# An antibody Fv against an ASCH domain-containing protein

The starting design is an antibody Fv whose two chains sit on a patch of helix and loop in an ASCH domain-containing protein from Lactobacillaceae.

Target: MDVDTFWQDFKSRHPEIKTNHHDTYAMGSTDENATILAHLIAAGTKTATTSALDLYTADEPLPFVGEYNVILDGHDQPICVTQTKVVETIPFNQVSAEHAYHEGEDDRTLASWRREHRAFFQAAYRQEGRIFTEDIPCYCEVFVRVD

Starting design: VH: EVQLQQSGPELVQPGASVKISCKTSGYTSPFRGVHWVKQSHGKSLEWIGGIYPSDDSTSYKQSFKDKATLTVDKSSSTAYMELNSLTSEDSAVYYCATGGLSYWGQGTLVTVSA VL: DILLTQSPAILSVSPGERVSFSCRASQSIDEYLHWFQQRINGSPRLLIEYADELESGIPSRFSGSGSGTDFTLTINSVESEDIADYYCQQGYSYPVTFGSGTKLEIK

Residues are numbered sequentially along each chain, without an antibody numbering scheme. The heavy chain lies along target residues Q127 to I131, while the light chain covers I131 to D135 and reaches the helical R118 and R126. All structures and binding outcomes here are computational estimates, and none has been measured.

## CDR-H2 and CDR-L3

The first mutant combines heavy-chain Y to F at position 52 and L to V at position 101 with light-chain G to E at position 91 and Y to P at position 92. Y52 packs on target R130 and L101 on I131. G91 grazes F132 to E134, and Y92 rests against E134 with a backbone hydrogen bond. Predicted affinity falls sharply. No reliable pose emerges, so the cause is unclear, though proline lacks the backbone NH that such a bond may need.

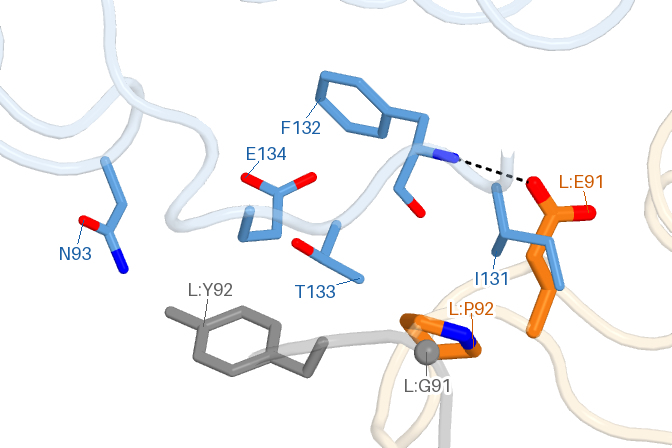
Light-chain G to E at position 91 and Y to P at position 92 near target I131 to E134, with old side chains gray, new ones orange and target residues blue. Here and below, any dashes link polar atoms that lie close in one sampled model; the text goes by what most predictions agree on, which may be fewer bonds.

Next comes heavy-chain D to S at position 55, where the aspartate lies against target A58. This mutant outperforms the start by a wide margin in silico and becomes the best design so far. S55 packs on T57 and hydrogen-bonds to R130, and light-chain S93 gains a bond to D135. A small, neutral hydroxyl probably suits a site flanked by the target's acidic D54 and E128.

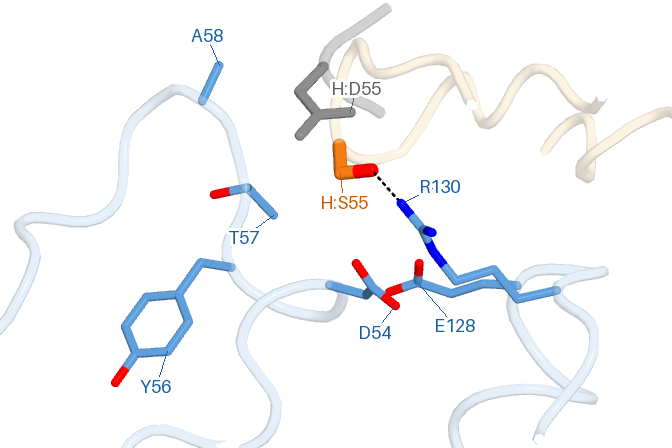
Heavy-chain D to S at position 55, near target T57, A58 and R130.

Heavy-chain F to E at position 31 is then paired with light-chain G to S at position 91. F31 has no stable target contact, and G91 only skims F132 to E134. Predicted affinity rises, and both mutations are kept. E31 still makes no lasting contact, and S91 merely brushes I131 to E134, so the contacts do not explain the gain.

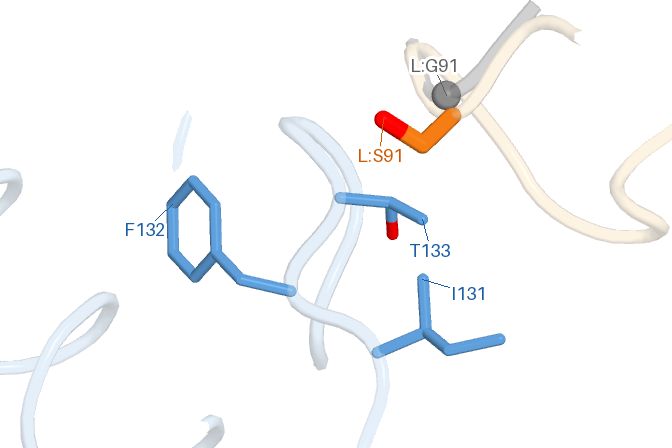
Light-chain G to S at position 91, beside target I131, F132 and T133.

Another mutant carries heavy-chain G to P at position 33, Y to W at position 52 and S to D at position 54, plus light-chain Y to D at position 92. G33 bonds backbone to backbone with target E128, S54 hydrogen-bonds to E128, and the tyrosines lie on R130 and E134. It badly underperforms the best design so far in silico. The pose is uncertain, but proline could disrupt the backbone pairing, and both aspartates would face target glutamates.

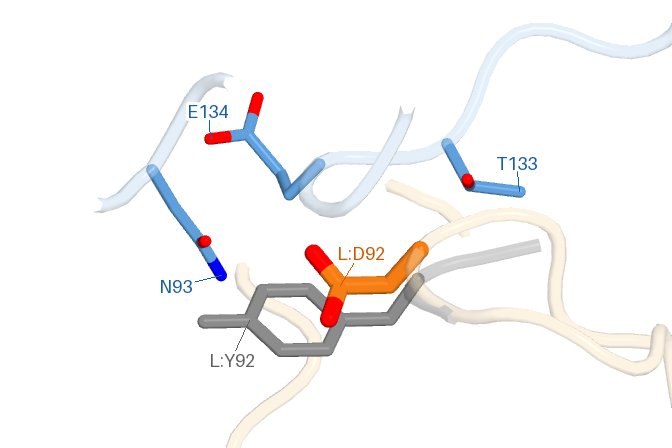
Light-chain Y to D at position 92, overlaid on the earlier design's pose near target N93, T133 and E134.

## The heavy-chain loops and CDR-L1

Heavy-chain S to R at position 54 replaces the serine bonded to target E128. Predicted affinity holds about level, and the mutation is set aside. R54 forms a salt bridge with E128 and packs on it and T57, perhaps just trading one adequate polar contact for another.

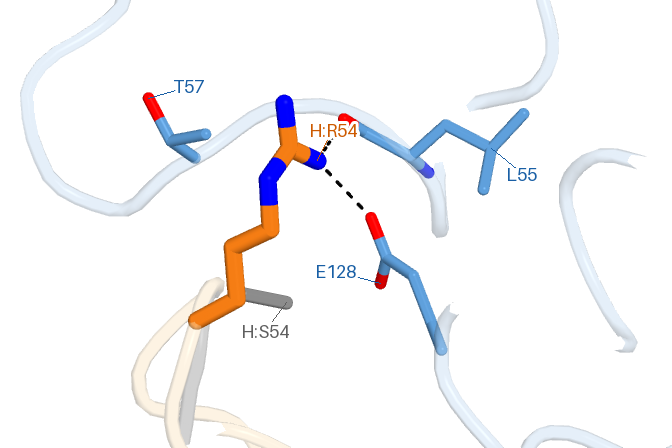
Heavy-chain S to R at position 54, near target T57 and E128.

In CDR-H3, heavy-chain G to Y at position 99 alters a residue that scarcely reaches target G129. The mutant performs much the same in silico and is not kept. Heavy-chain R32 gains packing on Q127, but the new ring finds no stable partner, which may be why it adds little.

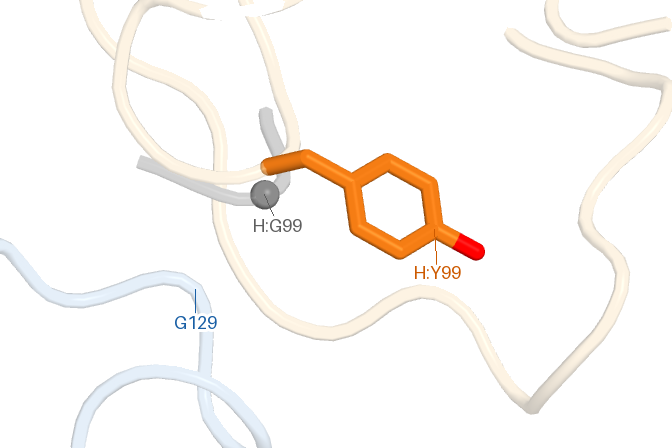
Heavy-chain G to Y at position 99, near target G129.

Those two heavy-chain mutations, S to R at position 54 and G to Y at position 99, now return with light-chain D to E at position 30 and E to D at position 31. S54 bonds to target E128 and G99 grazes G129, while neither light-chain acid has a lasting contact. Predicted affinity rises, making this the best design so far, with all four mutations carried forward.

R54 salt-bridges to target E128 and bonds to the A58 backbone, and Y99 now packs on R126. Light-chain E30 pairs with R114, despite lying near the like-charged E134, and D31 pairs with R118. Light-chain Y32 and Y50 also settle against R118, with Y50 bonding to Q122. Since neither heavy-chain mutation helps alone, the gain plausibly comes from better-placed acids or from the combination.

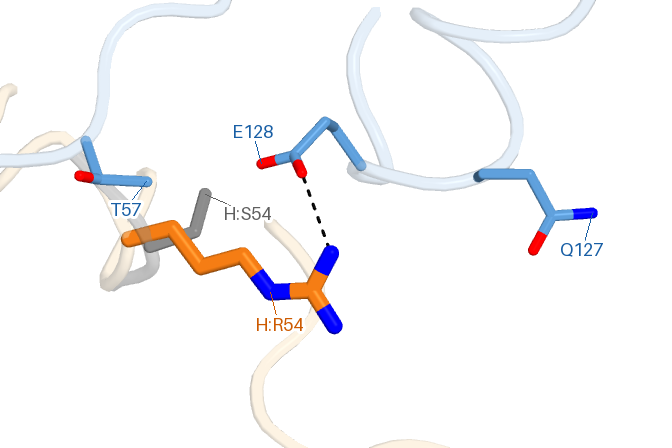
Heavy-chain S to R at position 54, beside target T57, Q127 and E128.

## Around target G129 to I131

Heavy-chain Y to R at position 52 is combined with T to I at position 98 of the same chain. Y52 lies on target R130, and T98 is at the fringe of G129. Predicted affinity drops steeply, and the design is unchanged. No dependable pose is found. Setting arginine against arginine is a likely problem, although I98 may contribute.

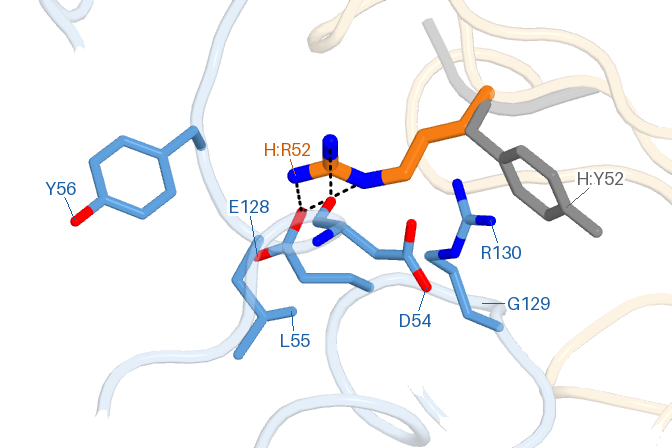
Heavy-chain Y to R at position 52, near target E128, G129 and R130.

The next mutant has heavy-chain G to H at position 33, G to L at position 100 and L to V at position 101, with light-chain E to L at position 30. G33 pairs with the target's E128 backbone, G100 skims G129 to I131, L101 packs on I131, and E30 pairs with R114. In silico it underperforms heavily. H33 lies on R130 without the backbone bond, L100 makes only glancing contact, and V101 and L30 lose their partners. Light-chain Y32 gains bonds to R118 and Q122, but light-chain D31 loses R118 and heavy-chain S102 loses its bond to R126. These scattered losses probably add up.

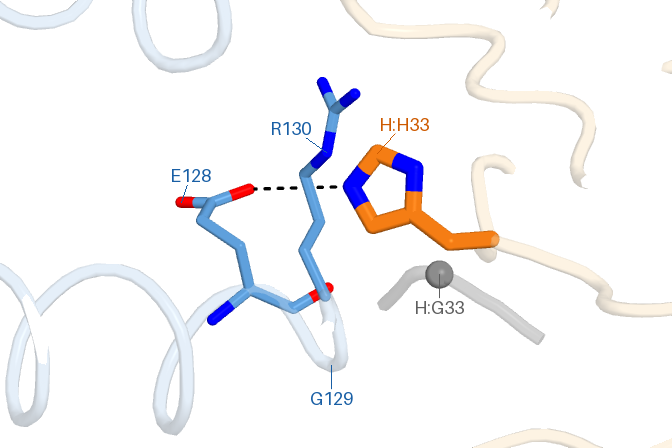
Heavy-chain G to H at position 33, beside target E128, G129 and R130.

Light-chain Y to T at position 94 removes a ring that packs on target T133 and hydrogen-bonds to the I131 backbone. Predicted affinity is essentially unchanged, so Y94 stays. T94 keeps only the bond from its own backbone to D135, suggesting that the ring is dispensable.

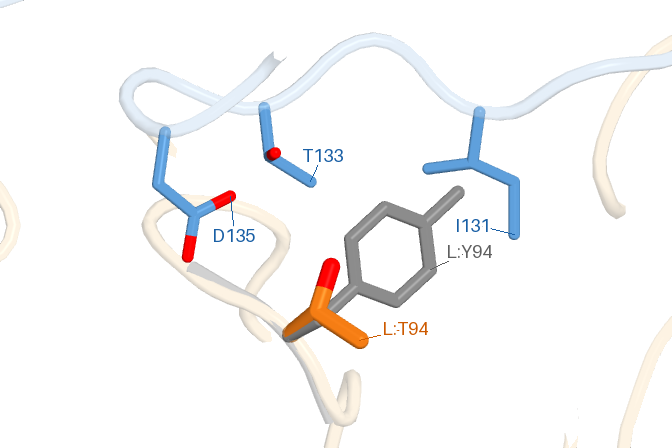
Light-chain Y to T at position 94, near target I131, T133 and D135.

## The flanks and the light-chain tyrosines

Heavy-chain G to H at position 33, S to R at position 55 and Y to N at position 99 come with light-chain Y to D at position 32. G33 bonds to target E128, S55 bonds to R130, and Y99 packs on R126. Y32 lies against R118, F132 and E134, bonding to E134. The mutant underperforms the best design so far in silico. H33 packs along E128 to R130, R55 turns to L53 and D54, and N99 hardly reaches R126. D32 gains a salt bridge to R118 but sits by the acidic E134. Heavy-chain S57 also lets go of R130, so lost hydrogen bonds and ring packing may outweigh the new contacts.

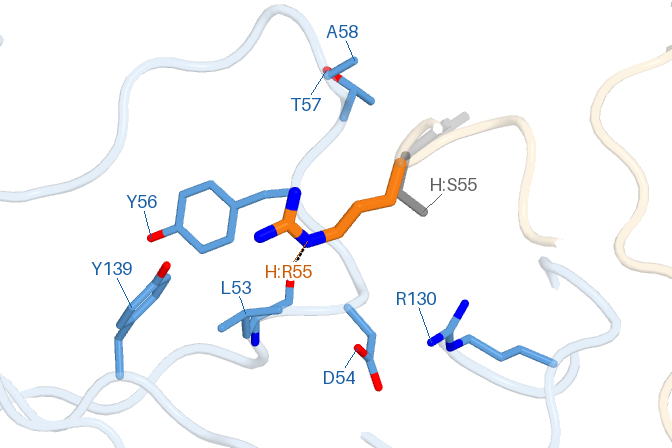
Heavy-chain S to R at position 55, near target L53, D54 and R130.

Light-chain Y to N at position 92 isolates the tyrosine that packs on target E134 and pairs with its backbone. Predicted affinity falls. N92 keeps both interactions, yet light-chain E30 and D31 lose their salt bridges and Y32 leaves R118. The ring may therefore help hold neighbouring CDR-L1 in place.

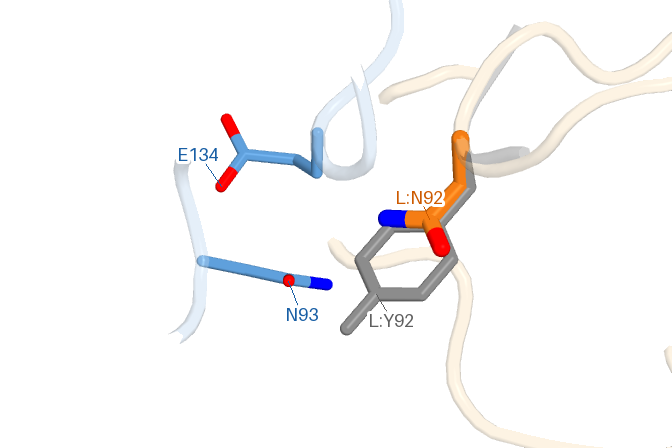
Light-chain Y to N at position 92, near target N93 and E134.

Heavy-chain R to L at position 32 replaces an arginine that packs on and hydrogen-bonds to target Q127. The two designs are about even in silico, and R32 is retained. L32 makes only faint contact, but heavy-chain G100 gains a backbone bond to G129, and light-chain E30 takes over the R118 salt bridge from D31. The Q127 bonds seem replaceable.

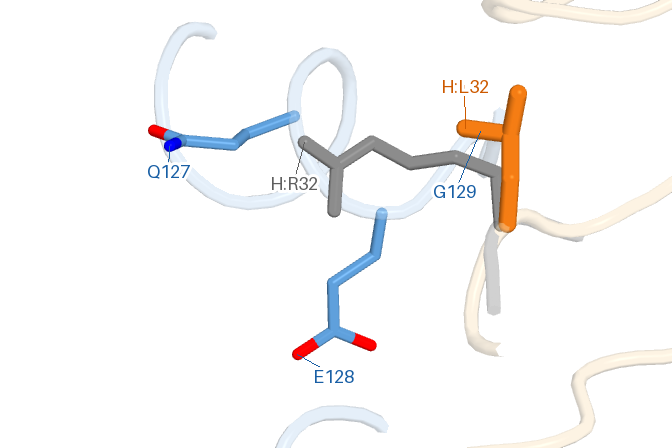
Heavy-chain R to L at position 32, beside target Q127, E128 and G129.

In CDR-H2, heavy-chain Y to F at position 52 accompanies S to Y at position 57. Y52 packs on target R130, and S57 hydrogen-bonds to it. The result is a large fall in predicted affinity. Both new rings pack on R130, but the serine's bond is gone. Further away, heavy-chain S102 loses R126, and the light-chain acids give up their original pairings as E30 shifts to R118. Extra bulk or the missing Y52 hydroxyl may unsettle the fit.

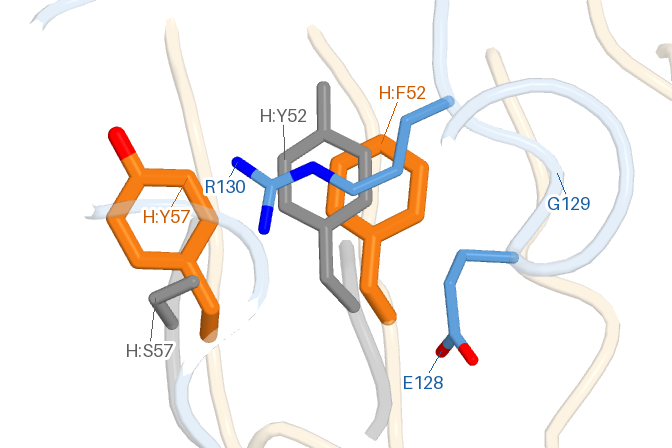
Heavy-chain Y to F at position 52 and S to Y at position 57, near target R130.

Heavy-chain R to Q at position 32 and D to V at position 56 are joined by light-chain E to Y at position 30 and Y to I at position 32. R32 bonds to target Q127, D56 brushes A58, E30 pairs with R114, and Y32 spans R118, F132 and E134. This mutant underperforms in silico. Q32 keeps a bond to the Q127 backbone, V56 and Y30 have no stable partners, and I32 reaches only E134. Heavy-chain R54 and Y99 also lose interactions. Because heavy-chain position 32 tolerates leucine, the light-chain changes are likelier causes, though neither is isolated.

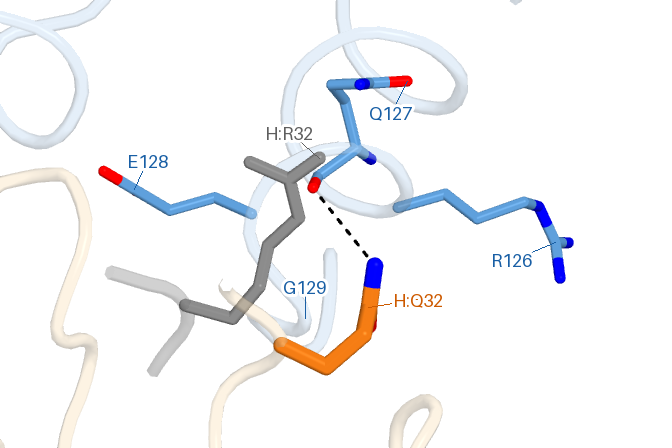
Heavy-chain R to Q at position 32, near target R126 to G129.

## The complete interface

The best design overall carries heavy-chain E31, R54, S55 and Y99 with light-chain E30, D31 and S91. Its modelled interface is confident, and its predicted affinity is far above that of the start.

Final design: VH: EVQLQQSGPELVQPGASVKISCKTSGYTSPERGVHWVKQSHGKSLEWIGGIYPRSDSTSYKQSFKDKATLTVDKSSSTAYMELNSLTSEDSAVYYCATYGLSYWGQGTLVTVSA VL: DILLTQSPAILSVSPGERVSFSCRASQSIEDYLHWFQQRINGSPRLLIEYADELESGIPSRFSGSGSGTDFTLTINSVESEDIADYYCQQSYSYPVTFGSGTKLEIK

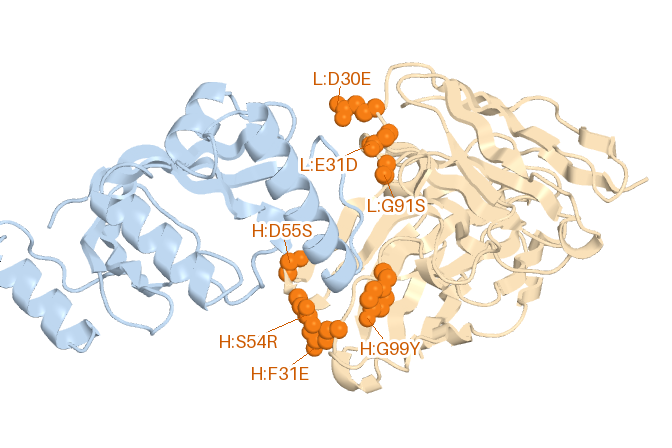
The final complex, with the target pale blue, the binder pale orange and side chains that differ from the start as orange spheres.

The predictions favor a binder that follows the target's E128 to D135 stretch with backbone hydrogen bonds and engages the surrounding arginines. At target R130, they favor heavy-chain Y52 with small hydroxyl side chains at 55 and 57, and serine over aspartate at 55 is the clearest single gain. Heavy-chain G33 pairs with E128, and L101 supplies hydrophobic packing on I131. On the light chain, acids at 30 and 31 suit R114 and R118, and tyrosines at 32 and 92 suit the surface around E134. Heavy-chain position 32 and light-chain position 94 appear tolerant.

The predictions argue against shrinking light-chain Y92. They also caution against replacing heavy-chain G33, Y52 or L101 or light-chain Y32, putting proline at backbone-bonding positions, and facing a target residue with a like charge, although that evidence comes from mutants with several mutations at once.